The target was MamA, a magnetosome protein from Paramagnetospirillum magneticum. Its site combined a hydrophobic patch on helices, bordered by lysines, with two loops carrying both nonpolar and polar side chains.

Target sequence: MSSKPSDILDEVTLYAHYGLSVAKKLGMNMVDAFRAAFSVNDDIRQVYYRDKGISHAKAGRYSQAVMLLEQVYDADAFDVDVALHLGIAYVKTGAVDRGTELLERSLADAPDNVKVATVLGLTYVQVQKYDLAVPLLIKVAEANPINFNVRFRLGVALDNLGRFDEAIDSFKIALGLRPNEGKVHRAIAFSYEQMGRHEEALPHFKKANELDEGASV

Starting nanobody: EVQLVESGGRLVRTGGSLRLSCAASGDISSIDIIGWFRQAPGKEREVVAEIVIESDITWHADFVKGRFTISRDNAKNTVYLQMNSLKPEDTAVYYCAALDRENEFGLYDHWGQGTQVTVSS

In silico complex, binder last:
């Protein structure tokens, strides 16, 4: 059985109705009873918006994620998961400065949180701030050495900074994690090409083409 | 849509052993990493161990090295956490989670419901 948000919402809604019934039995005036029930309904709405907004963000429905998560984001009662997913959704919907600022604030509030650092580092690559991405992703890779996307995106950032030998080293680690990933072979080949090492690039281009043909469906 | 179901959590004595199972179903080909997490009461959820599905490369958090081992049975689409030399501080709800191959931000996409492990003095 799932502990999905809909199960929680149904339970809380039931308690809200029960609370109104109890208020009548205890002789509370109608205004106070209505305020209490409405306050519980607001809490239910915030939990629902939070969970639904995060679900939208995870599914790539970033505009819907922004609509819901903006309503529950509270800088004074900081929720790191809301901030992370809203930050990503801002970046993906074109509000890049808002997204990166939110993620940077999230790291400042939780400087040792590897999850926050990972999201920010990968976001810096996404928004082409490679010089900011590299030191953060190196730190993240030390904390989580088997994350393919961290290693691959570190390589991408290094390549874009012209640090081709370091990029190839990072891509080779990524290739160890996913040996049959054609895009990694192409990235290695491209970095070799930029160094003028054409003979070393060629087998990687060939392998990438072989993997693309095997993945064609 | 990947579904994960944990099993095997129970009460054990200090020094005991326990094996948790995570059965994966649905589109397994989309999965990069399966990991075990735990959350003790009042504490943040923390990663315990991870396994890369394509290469079977594993990683274990320092606080469980030498005691816990993640492994996989490809035929059953099942990931295990063998927990040895259990301590009271290992008491937590243990979660299985999966990271999608295409997740750009490295945030685990799929979570099981959790299984309670309690280690008594």

Every structure and outcome here was computed, and no binding was measured. Residues are numbered sequentially along each chain, not by an antibody scheme.

At the outset, the nanobody's CDR3 rested Phe105 and Leu107 on the helices, while Ile33 of CDR1 and several CDR2 residues gathered around MamA's Ile146. Each round was compared with the reference, the best design up to that point.

Round 1 swapped aspartate 32 to glutamate, serine 55 to phenylalanine and glutamate 104 to asparagine, for a large predicted loss. The original residues had formed salt bridges with MamA's Arg178 and Lys92 and a hydrogen bond to its Leu177 backbone. The variant could not be placed reliably, and no single swap could be blamed.

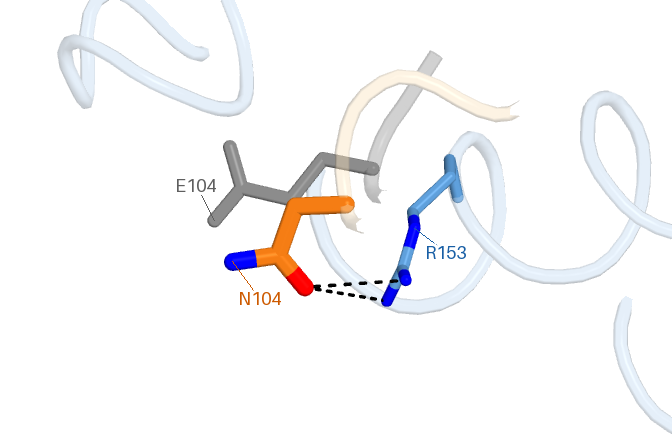
Glutamate 104 to asparagine near target Arg153, with the old binder overlaid on the new pose (old side chain gray, new orange, target blue). In every panel, a dashed line is a polar contact in that particular model; the text goes by what most predictions agree on, which may be fewer bonds.

Round 2, phenylalanine 105 to leucine, was predicted to be deleterious. The ring had lain against MamA's Ile88, Val119, Leu122 and Thr123, whereas leucine reached only Ile88 and Val119, probably covering the patch less well. The neighboring Glu104 also traded its salt bridge with target Lys92 for one with Arg153.

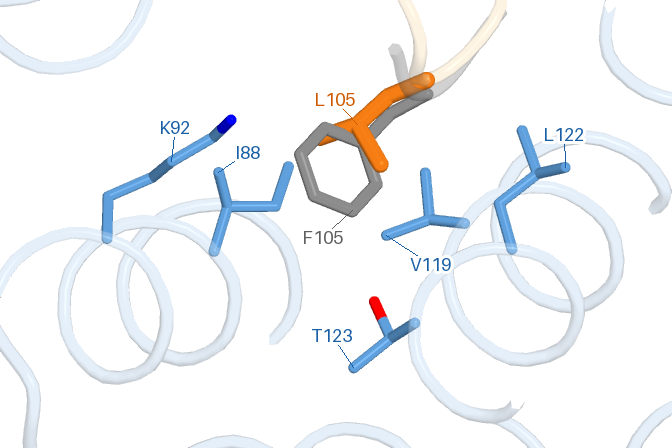
Phenylalanine 105 to leucine among target Ile88, Val119, Leu122 and Thr123.

Round 3 changed isoleucine 28 to valine and was predicted to be neutral. Neither side chain at this CDR1 position kept contact with MamA, and the starting design remained the reference.

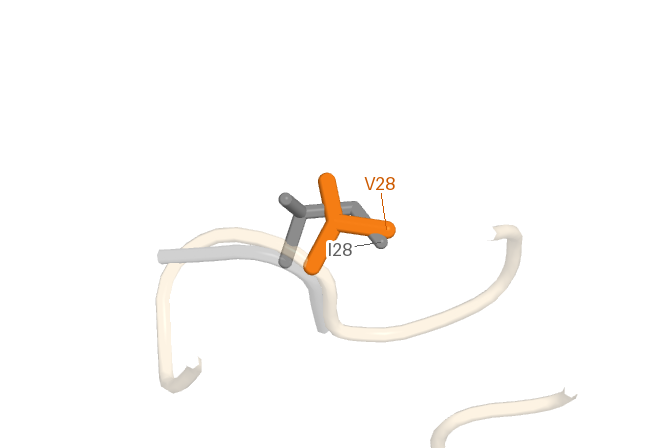
Isoleucine 28 to valine, with no target residue close enough to draw.

In round 4, asparagine 103 to glutamine gave a slight predicted gain. Both amides only grazed MamA's Asn149 from CDR3, and the binder's Leu107 lost contact with target Val119, so the contacts did not explain the result. This variant became the reference.

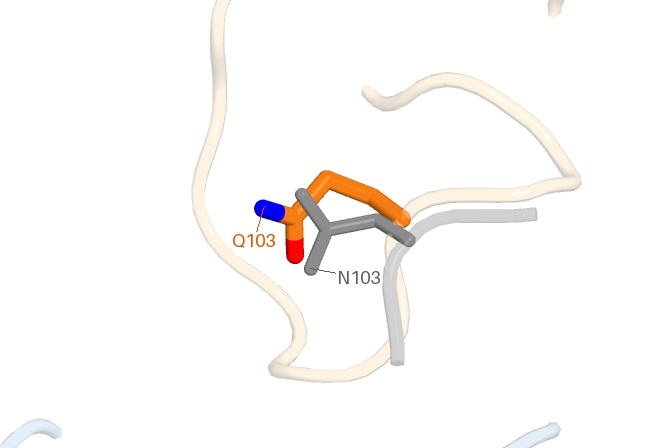
Asparagine 103 to glutamine in close-up.

Round 5 paired aspartate 32 to glutamate with phenylalanine 105 to tyrosine and was expected to reduce affinity. Glutamate preserved the salt bridge to MamA's Arg178, and tyrosine met the same hydrophobic residues as phenylalanine. In CDR2, however, Val52 lost target Leu177, and Glu54 no longer lay against target Arg178 and Pro179. Either larger side chain may have nudged the binder out of position.

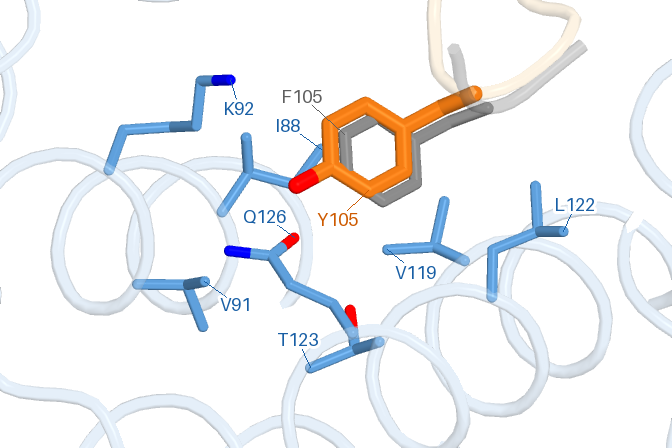
Phenylalanine 105 to tyrosine beside target Ile88, Val119 and Leu122.

Round 6, isoleucine 57 to arginine with arginine 101 to lysine, was predicted to be beneficial. In CDR2, Arg57 kept the contact with MamA's Leu177 and extended it to Gly176. In CDR3, Lys101 gave up a salt bridge to target Glu181 but still touched target Arg178, without the former close approach of positive charges. The binder's Trp59 also gained a hydrogen bond to the target's Ala143 backbone. Broader packing or less repulsion may have helped, and both swaps entered the reference.

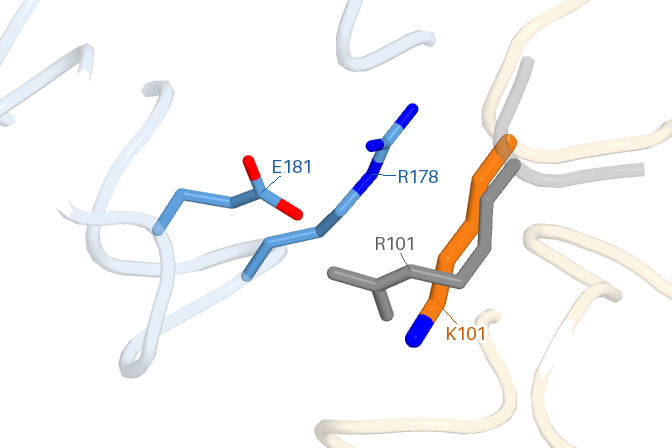
Arginine 101 to lysine with target Arg178 and Glu181.

Round 7 returned arginine 57 to isoleucine and swapped glutamine 103 to serine, with no appreciable predicted change. Contact with MamA's Gly176 disappeared, as did the new Trp59 hydrogen bond, suggesting that neither was decisive. Position 103 bonded to target Asn149 through its backbone, which serine could do equally well. The reference stood.

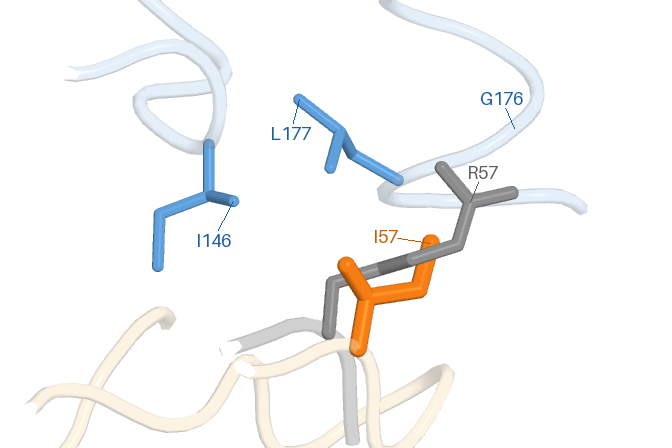
Arginine 57 to isoleucine near target Ile146, Gly176 and Leu177.

Round 8 combined isoleucine 28 to threonine, aspartate 56 to glycine and glutamine 103 to aspartate, and was predicted to be strongly deleterious. Positions 28 and 56 had no lasting target contact before or after, and 103 kept its backbone bond. Yet MamA's Arg178 lost its salt bridge and hydrogen bond from the binder's Asp32 and Lys101, and its Asn180 backbone lost a bond from Glu54. A flexible glycine may have loosened CDR2, although that swap was not tested alone.

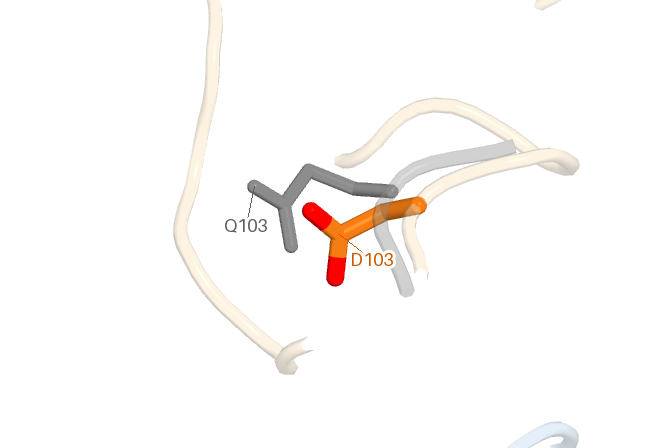
Glutamine 103 to aspartate in close-up.

Tyrosine 108 to phenylalanine, in round 9, was expected to leave affinity about the same and was not kept. This CDR3 tyrosine had only brushed MamA's Lys58, so removing its hydroxyl apparently cost little.

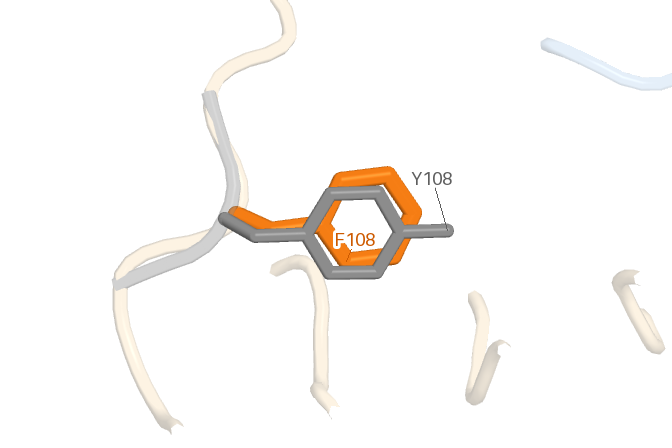
Tyrosine 108 to phenylalanine, with no target residue in drawing range.

Round 10 swapped glutamate 54 to arginine and threonine 58 to aspartate, bringing a large predicted loss. Glu54 had lain along MamA's Arg178 and Pro179 and hydrogen-bonded to its Asn180, while Thr58 scarcely reached the target. No dependable binding arrangement emerged for the variant. A positive charge beside target Arg178 was a plausible cause, but the new aspartate could also have contributed.

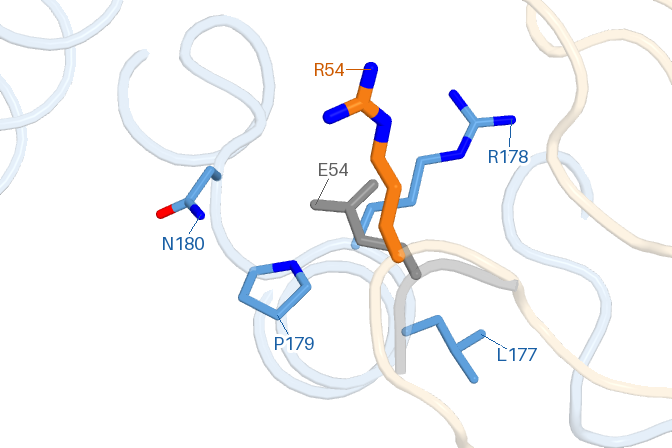
Glutamate 54 to arginine with target Leu177, Arg178, Pro179 and Asn180.

Round 11 changed aspartate 100 to leucine, glutamine 103 to aspartate and glycine 106 to serine, a set expected to enhance affinity. Glycine had only skimmed MamA's Leu122 and Asn147, whereas serine, with its small polar side chain, hydrogen-bonded to that asparagine. Position 100 stayed off the target, and 103 retained its backbone bond. The new bond offered the simplest explanation, though the credit belonged to the whole set. All three CDR3 swaps were carried forward.

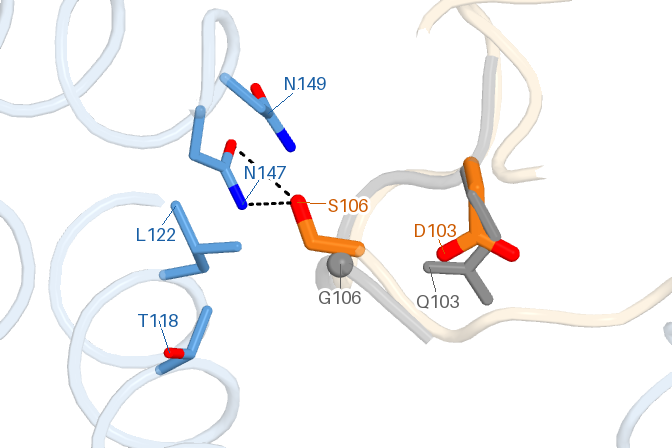
Glycine 106 to serine and glutamine 103 to aspartate, with target Thr118, Leu122, Asn147 and Asn149.

Round 12 tried arginine 57 to isoleucine, lysine 101 to arginine and aspartate 103 to serine, which together were predicted to be neutral. Ile57 lost MamA's Gly176, and Ser103 kept the backbone bond. Arg101 regained both the salt bridge to target Glu181 and the like-charge approach to target Arg178, effects that may have offset each other. The reference was unchanged.

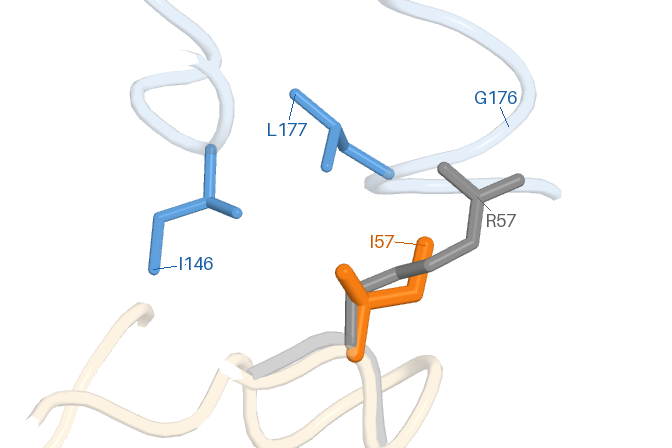
Arginine 57 to isoleucine beside target Ile146, Gly176 and Leu177.

In round 13, aspartate 32 to glutamine and phenylalanine 105 to lysine were expected to reduce affinity sharply. One swap removed the charge paired with MamA's Arg178, and the other put a charge in place of the ring covering its Ile88, Val119 and Thr123. Either could have been costly, but the variant's placement was too uncertain to interpret.

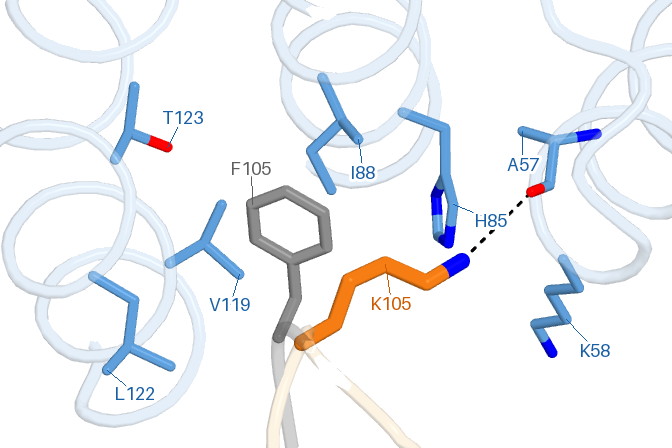
Phenylalanine 105 to lysine, with target residues including Ile88, Val119 and Thr123.

Round 14 tested isoleucine 28 to threonine alone, and the prediction was neutral. The position remained off the interface, although the binder's Glu50 lost a hydrogen bond to target Asn144. The swap was not adopted, and it seemed unlikely to have caused the loss in round 8 by itself.

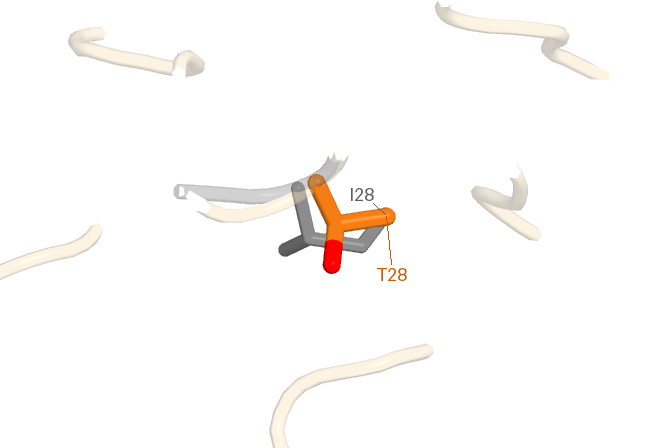
Isoleucine 28 to threonine in close-up.

Serine 55 to methionine, in round 15, produced a large predicted loss. Methionine touched MamA's Leu177 and Pro179 but lacked serine's hydrogen bond to the Leu177 backbone. Nearby, the binder's Val52 and Glu54 lost their packing against the same loop. A small hydroxyl apparently suited this spot better than a long nonpolar chain.

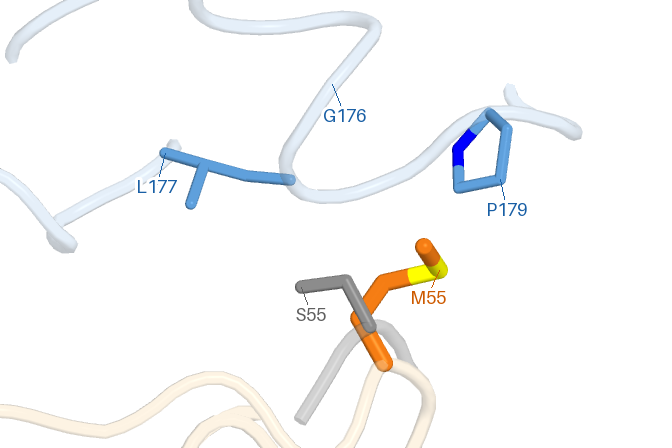
Serine 55 to methionine with target Gly176, Leu177 and Pro179.

The best design overall came from round 11 and differed from the start by Arg57, Leu100, Lys101, Asp103 and Ser106. It represented a large predicted gain, with a confidently modelled interface.

Final nanobody: EVQLVESGGRLVRTGGSLRLSCAASGDISSIDIIGWFRQAPGKEREVVAEIVIESDRTWHADFVKGRFTISRDNAKNTVYLQMNSLKPEDTAVYYCAALLKEDEFSLYDHWGQGTQVTVSS

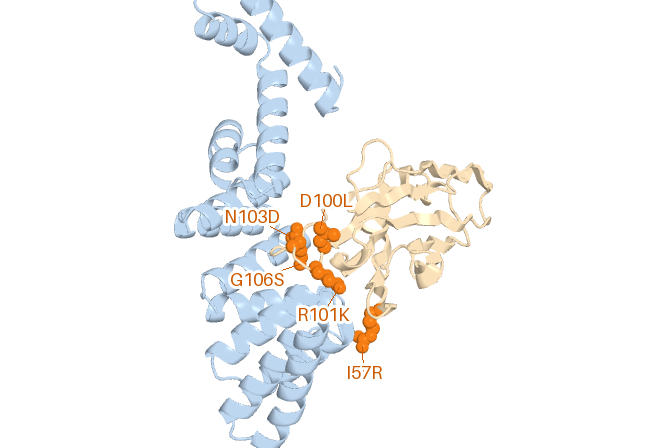
The final complex, with MamA pale blue, the nanobody pale orange and side chains that differ from the start as orange spheres.

The predictions favored a binder that held both the helices and the loops of MamA. On the helices, that meant phenylalanine at binder position 105 over the hydrophobic patch, with nonpolar Leu107 alongside and acidic Glu104 facing target Lys92. On the loops, it meant a small hydrogen-bond donor at 55 and, judging from combined swaps, acidic residues at 32 and 54 near target Arg178 and serine at 106 beside target Asn147. The binder's Ile33, Val52 and Trp59 supplied nonpolar cover for target Ile146 but were never varied. Arg57 and Lys101 helped as a pair yet appeared replaceable, and positions 28, 103 and 108 tolerated some variation. The predictions argued against shrinking 105 or adding bulk at 55 and, less directly, against a charge at 105, a charge reversal at 54 or glycine at 56.